The target is a type IV pilus biogenesis protein from Rhodobacterales, or possibly one domain of it.

Target sequence: MATPEATPDNVAALATQQIPPQGHDPVLIGTFGPDTDARALLRLPSGRIERVASGDRLAGMQITAIAPGLLHAIRRGQSVTLTIPGE

Starting nanobody, numbered sequentially along the chain: EVQLVESGGGLVQPGGSLRLSCAASGRTSSIIEAGWFRQAPGKGRELVASILVRVDYTYYPDSVEGRFTISRDNAKRMVYLQMNSLRAEDTAVYYCAAKGRGSAGAYWAYWGQGTQVTVSS

Every structure and outcome here is a computer model's prediction, not a lab measurement.

## Trial 1: Positions 59 and 105

In this model, Y59W in CDR2 and G105T in CDR3 together appear to leave the binder no better or worse at binding the target. Trp59 keeps tyrosine's contact with the target's Ile74 and also reaches His72. Thr105 retains glycine's backbone hydrogen bond to the target's Thr81, adding a hydrogen bond to Asp25 and contact with Leu82. The pose shifts, and the binder's Tyr57 gains a bond to the target's Thr64 backbone. These additions bring no clear benefit, so the starting design remains the incumbent, the best so far.

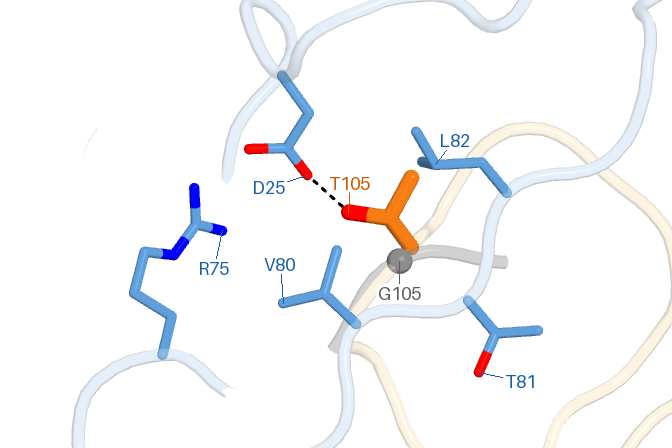
G105T near the target's Asp25, Thr81 and Leu82, with the old residue gray, the new one orange and the target blue. Each close-up shows one of several predicted models, with close polar atoms joined by dashes; the discussion ignores those that don't recur across predictions.

## Trial 2: Positions 52 and 57

Predicted binding after L52M and Y57R, both in CDR2: reduced, tentatively. In the incumbent, Leu52 rests against the target's Leu70 and His72, while Tyr57 covers Thr64, Ala65 and His72. The variant cannot be placed reliably. Flexible methionine and charged arginine may fit this shared surface less well than a branched side chain and a ring. Both are dropped.

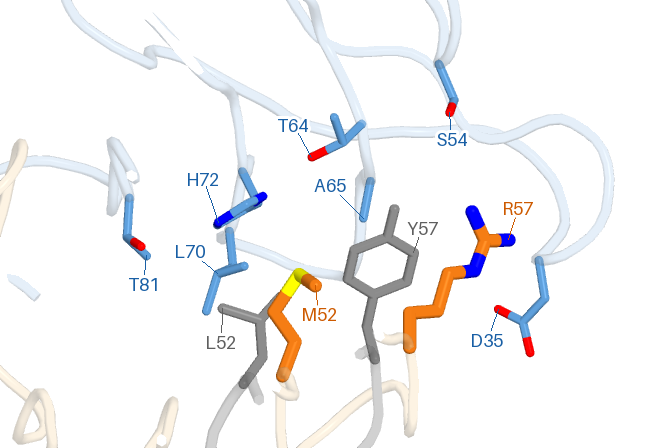
L52M and Y57R with the target's Thr64, Ala65, Leu70 and His72.

## Trial 3: Positions 104 and 105

After A104W and G105F in CDR3, the binder is predicted to bind more loosely. Ala104 only grazes the target's Pro21 and Thr81, and Gly105 bonds backbone to backbone with Thr81. With aromatic rings at both positions, the model finds no dependable arrangement, perhaps because the loop has too little room for them. The incumbent stays.

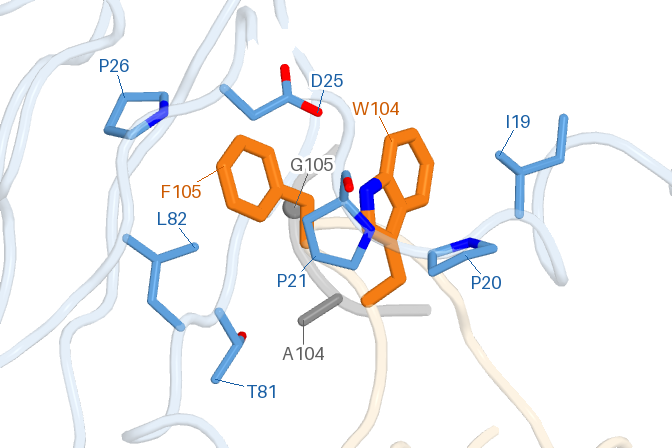
A104W and G105F near the target's Pro21, Asp25, Thr81 and Leu82.

## Trial 4: Positions 105 and 108

G105Q and W108Q in CDR3 appear to leave the binder much worse at binding the target in this model. They alter the residue that bonds to the target's Thr81 backbone and remove a tryptophan that just brushes Ser79. The resulting pose is too uncertain to read. Trp108 might support the loop's shape, but either mutation could be responsible, and neither is kept.

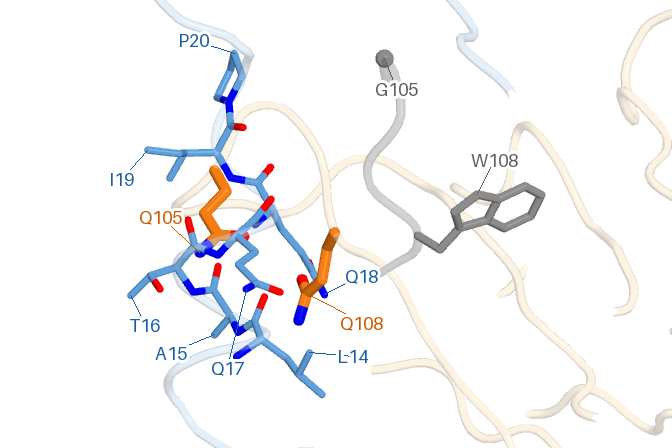
G105Q and W108Q laid onto the incumbent's pose, with the target's Leu14 through Pro20.

## Trial 5: Positions 33 and 102

Computed binding after E33R in CDR1 and G102F in CDR3: sharply reduced, tentatively. Glu33 hydrogen-bonds to the target's Ser79 and Thr81, whereas Gly102 has no lasting contact. The variant has no trustworthy placement. A carboxylate is a good acceptor for serine and threonine hydroxyls, and arginine, a longer, positively charged donor, probably cannot take over that job. The incumbent holds.

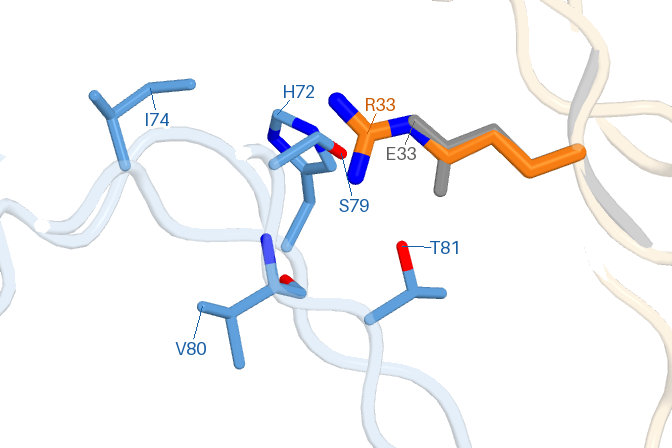
E33R laid onto the incumbent's pose, near the target's His72, Ser79 and Thr81.

## Trial 6: Positions 50 and 104

After S50R in CDR2 and A104Q in CDR3, the binder is expected to bind far more loosely. Both original residues are small and make only glancing contact, Ser50 with the target's His72 and Ser79, and Ala104 with Pro21 and Thr81. The model cannot settle on a complex for the variant. Light contact may not mean there is space for a long side chain. Both mutations are discarded.

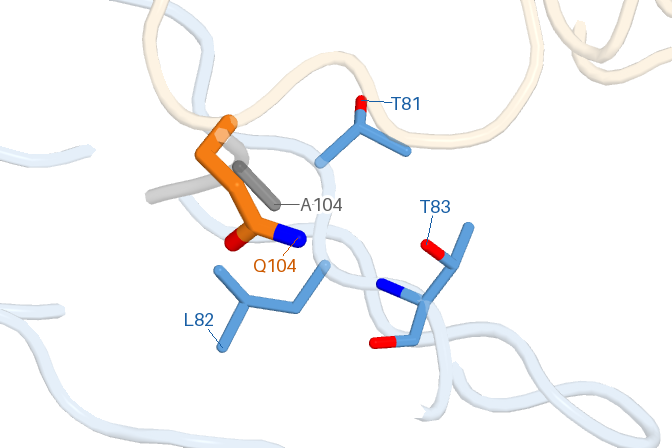
A104Q beside the target's Thr81, Leu82 and Thr83.

## Trial 7: Positions 59 and 101

In this model, Y59D in CDR2 and R101Y in CDR3 seem to make the binder much worse at binding the target. Tyr59 lies against the target's Ile74, while Arg101 makes no consistent contact. No reliable pose emerges. Replacing a ring with a short, charged aspartate beside a hydrophobic isoleucine is a plausible cause, though Tyr101 may contribute. The incumbent is unchanged.

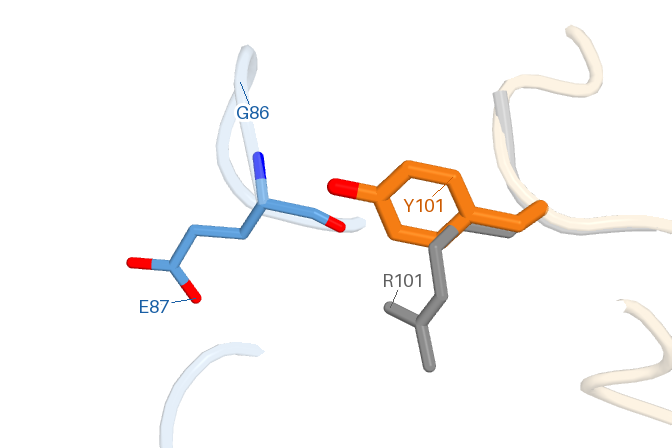
R101Y laid onto the incumbent's pose, with the target's Gly86 and Glu87.

## Trial 8: Positions 99 and 102

Modelled binding after K99Q and G102F in CDR3: greatly reduced, tentatively. Lys99 hydrogen-bonds to the target's Ser79 backbone and to the Ser79 and Thr81 side chains. The variant's placement is uncertain. Shorter, neutral glutamine may be unable to reproduce that network, but G102F also appears in trial 5, so losing a flexible glycine could matter in both. Neither mutation carries forward.

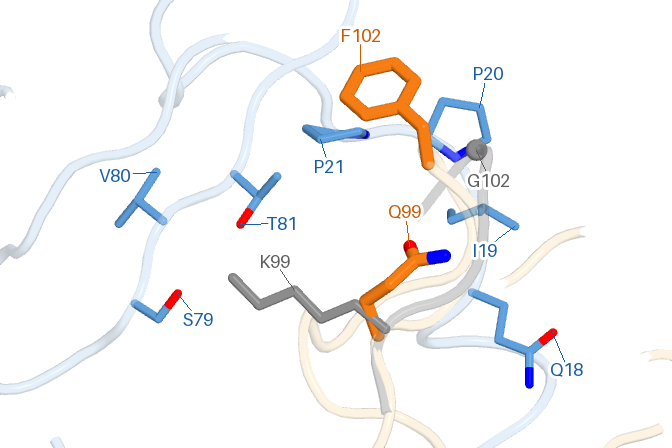
K99Q and G102F laid onto the incumbent's pose, with the target's Gln18 through Pro21 and Ser79 through Thr81.

## Trial 9: Positions 50 and 59

After S50T and Y59W in CDR2, the binder is predicted to bind much more tightly. Thr50 skims the target's His72 and Ser79 as serine did, and Trp59 takes tyrosine's place against Ile74. The pose shifts, and the binder's Tyr107 loses contact with the target's Gln18.

The contacts do not explain so large a gain. An added methyl group and a broader ring may simply fit more snugly. Y59W brings no gain alongside G105T in trial 1, so the credit here belongs to the pair, which becomes the new incumbent.

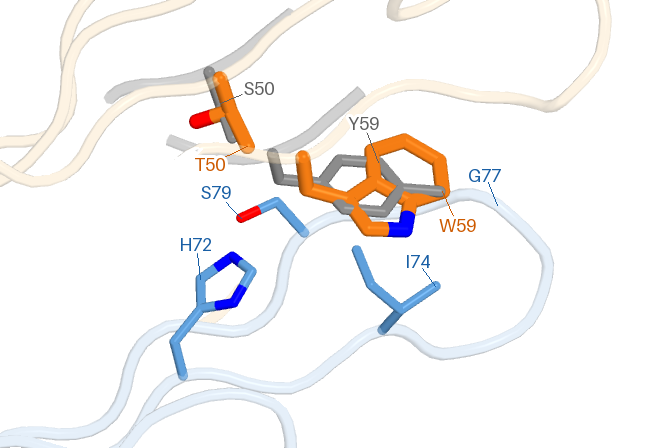
S50T and Y59W near the target's His72, Ile74, Gly77 and Ser79.

## Trial 10: Positions 33 and 57

E33T in CDR1 and Y57K in CDR2 appear, in this model, to leave the binder worse at binding the target. Thr33 keeps the hydrogen bond to the target's Thr81 but loses Ser79, probably for lack of reach. Lys57 touches only Ala65, where tyrosine's ring also covered Thr64 and His72. The binder's Trp108 now leans on the target's Ser79, apparently too little to compensate. The incumbent stays.

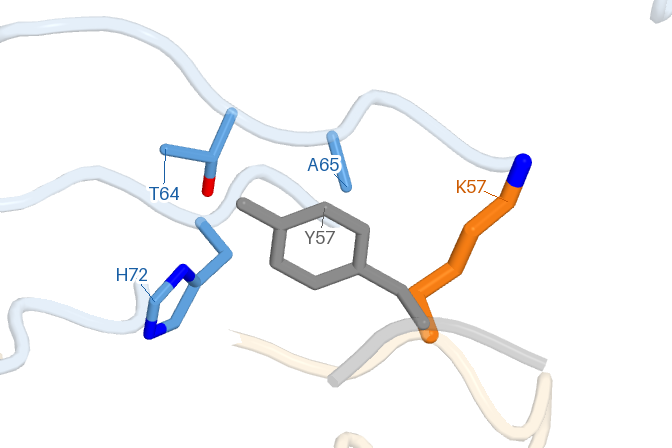
Y57K with the target's Thr64, Ala65 and His72.

## Trial 11: Positions 32 and 33

Expected binding after I32Y and E33Y in CDR1: strongly reduced, tentatively. Ile32 sits at the fringe of the target's Thr81 and Thr83, and Glu33 bonds to Ser79 and Thr81. The model gives no convincing complex for the variant. Adjacent tyrosines may crowd the target's strand while removing the carboxylate that suits its hydroxyls. Both are set aside.

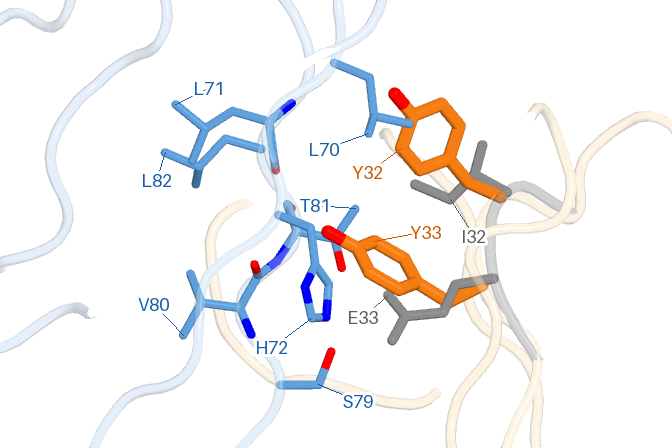
I32Y and E33Y laid onto the incumbent's pose, near the target's Leu70, His72, Ser79 and Thr81.

## Trial 12: Positions 33 and 57

After E33Q in CDR1 and Y57F in CDR2, the binder is predicted to bind far more loosely. The changes are subtle: glutamine removes the charge facing the target's Ser79 and Thr81, and phenylalanine removes the hydroxyl from the ring over Thr64, Ala65 and His72. Yet the pose becomes unreliable, suggesting that shape alone is insufficient at one or both positions. The incumbent holds.

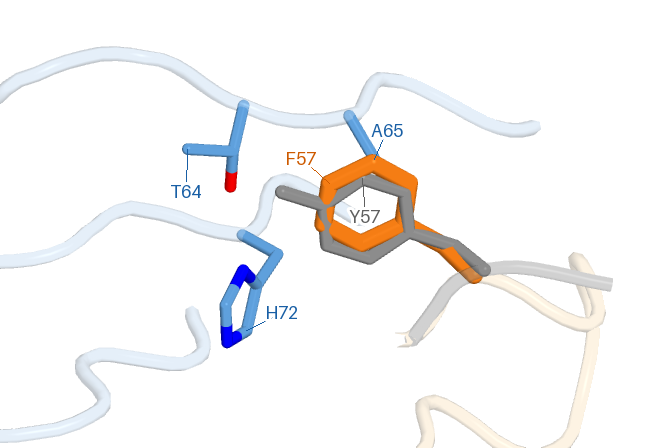
Y57F laid onto the incumbent's pose, beside the target's Thr64, Ala65 and His72.

## Trial 13: Positions 57 and 105

In this model, Y57H in CDR2 and G105T in CDR3 appear to leave the binder better at binding the target. His57 preserves tyrosine's contacts with the target's Thr64, Ala65 and His72 and adds a hydrogen bond to Thr64. Thr105 keeps the backbone bond to the target's Thr81, hydrogen-bonds to Asp25 and touches Leu82.

Each side chain offers both a packing surface and a polar group, which seems to suit these mixed patches. G105T makes similar contacts in trial 1 without a gain, so it cannot be credited alone. Both join the incumbent.

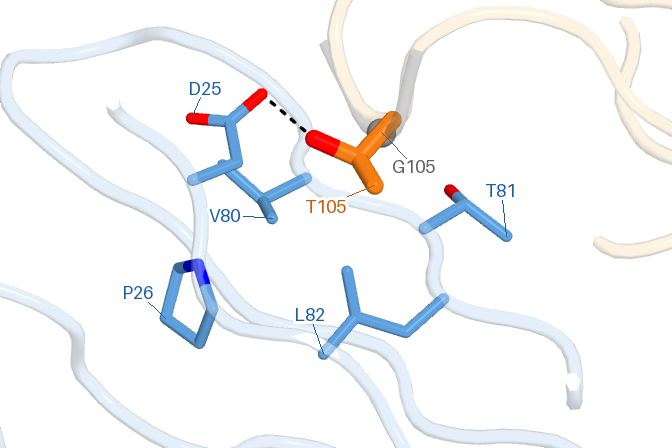
G105T near the target's Asp25, Thr81 and Leu82, with the old binder laid onto the new pose.

## Trial 14: Positions 104 and 107

Predicted binding after A104P and Y107H in CDR3: improved, tentatively. Ala104 had only brushed the target's Gln22, but Pro104 forms a backbone hydrogen bond with Thr83 and nestles against Pro85. His107 gives up tyrosine's contact with the target's Ile19.

Elsewhere, the binder's Ser103 gains a backbone bond to the target's Thr83, Glu33 reaches His72, and His57 switches its bond to Thr64's backbone. The binder's Thr105 loses its backbone bond to the target's Thr81, which Ala106 now makes, and Lys99 no longer presses against Ser79. Proline's rigid ring may hold the loop in this new alignment, though its effect is not isolated. Both mutations are kept.

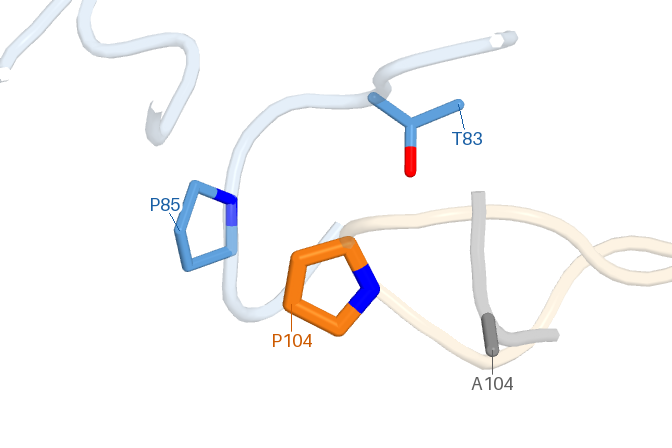
A104P with the target's Thr83 and Pro85, the old binder laid onto the new pose.

## Trial 15: Positions 103 and 107

After S103Y and H107L in CDR3, the binder is expected to bind more loosely. Tyr103 loses serine's backbone bond to the target's Thr83, and position 107 still makes no persistent contact. The pose shifts: the binder's Pro104 leaves the target's Thr83 and Pro85, and Thr105 takes back the Thr81 backbone bond from Ala106. The loop's new alignment seems to come undone, so the incumbent stays.

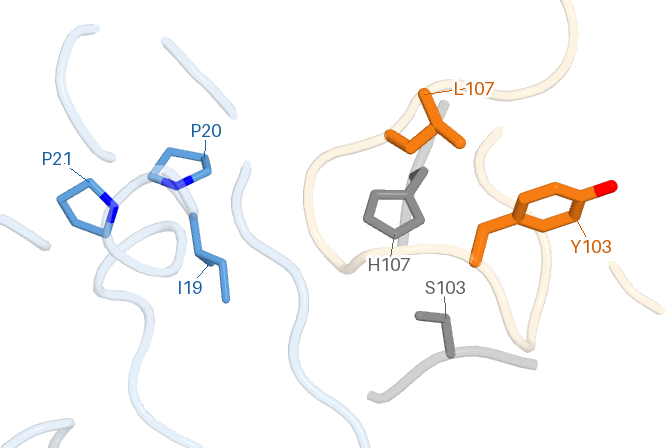
S103Y and H107L with the target's Ile19, Pro20 and Pro21.

## Trial 16: Positions 54 and 105

R54K in CDR2 and T105L in CDR3 appear to leave modelled binding no better or worse. Lys54 loses arginine's hydrogen bond to the target's Pro68 backbone. Leu105 cannot make threonine's bond to the target's Asp25, but lies against Asp25 and Leu82. Either those bonds contribute little or leucine's packing offsets their loss. The incumbent is retained.

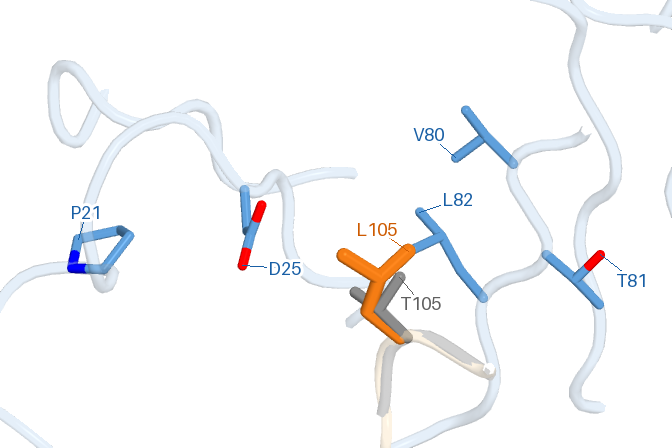
T105L near the target's Asp25, Thr81 and Leu82.

## Trial 17: Positions 33 and 103

Computed binding after E33D in CDR1 and S103D in CDR3: heavily reduced, tentatively. Asp33 keeps the charge but bonds only to the target's Thr81, where the longer glutamate also reached His72 and Ser79. Asp103 loses the backbone bond to the target's Thr83, and the binder's Pro104 parts from Pro85. Reach seems to matter at position 33, although both mutations cost contacts. Neither is kept.

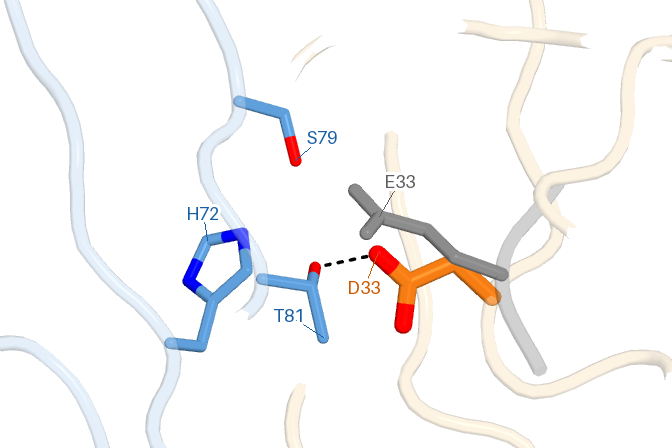
E33D beside the target's His72, Ser79 and Thr81.

## Trial 18: Positions 33 and 108

After E33R in CDR1 and W108L in CDR3, the binder is predicted to bind far more loosely. The pair removes the carboxylate serving the target's His72, Ser79 and Thr81, along with the large ring lightly touching Ser79. The model cannot place the variant with any certainty. This echoes trial 5, though losing Trp108 may also hurt. The incumbent stands.

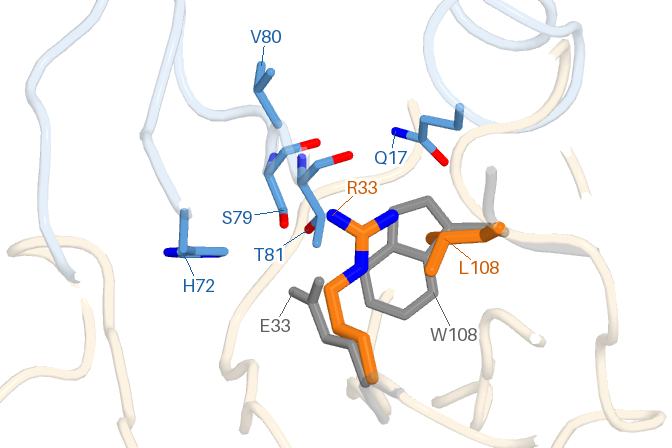
E33R and W108L laid onto the incumbent's pose, with the target's His72, Ser79 and Thr81.

## What this target wants

The best design comes from trial 14 and carries S50T, Y57H, Y59W, A104P, G105T and Y107H. It is predicted to bind far better than the starting nanobody, with a confidently modelled interface.

Final sequence: EVQLVESGGGLVQPGGSLRLSCAASGRTSSIIEAGWFRQAPGKGRELVATILVRVDHTWYPDSVEGRFTISRDNAKRMVYLQMNSLRAEDTAVYYCAAKGRGSPTAHWAYWGQGTQVTVSS

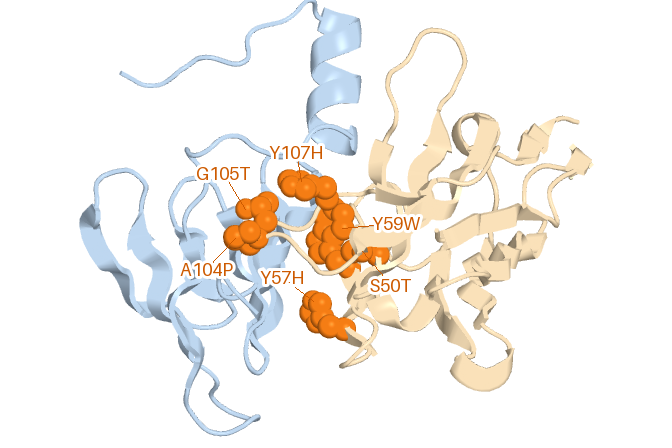
The whole final complex, with the target pale blue, the binder pale orange and the side chains that differ from the start as orange spheres.

Mutations come in pairs throughout, so preferences at single positions are inferences. The predictions favor a polar core, with the binder's Glu33 and Lys99 bonding to the target's Ser79 and Thr81, and Glu33 also reaching His72. Every variant that replaces either residue fares worse.

Around that core, they favor close packing: the binder's Leu52 on the target's Leu70 and His72, Trp59 on Ile74, and framework Leu47 on Ser79, with a small Thr50 nearby. Position 57 suits a polar ring such as histidine over the target's Thr64 and Ala65. The binder's Arg54 bond to the target's Pro68 looks less essential.

In CDR3, the model prefers a compact stretch of Ser103, Pro104, Thr105 and Ala106, whose backbone bonds to the target's Thr81 and Thr83. Position 105 accepts threonine or leucine against the target's Leu82, and position 107 needs no direct contact.

The predictions argue against long, positively charged side chains at binder positions 50 and 57, a negative charge at 59, aromatic bulk from 102 through 105, and replacing Trp108.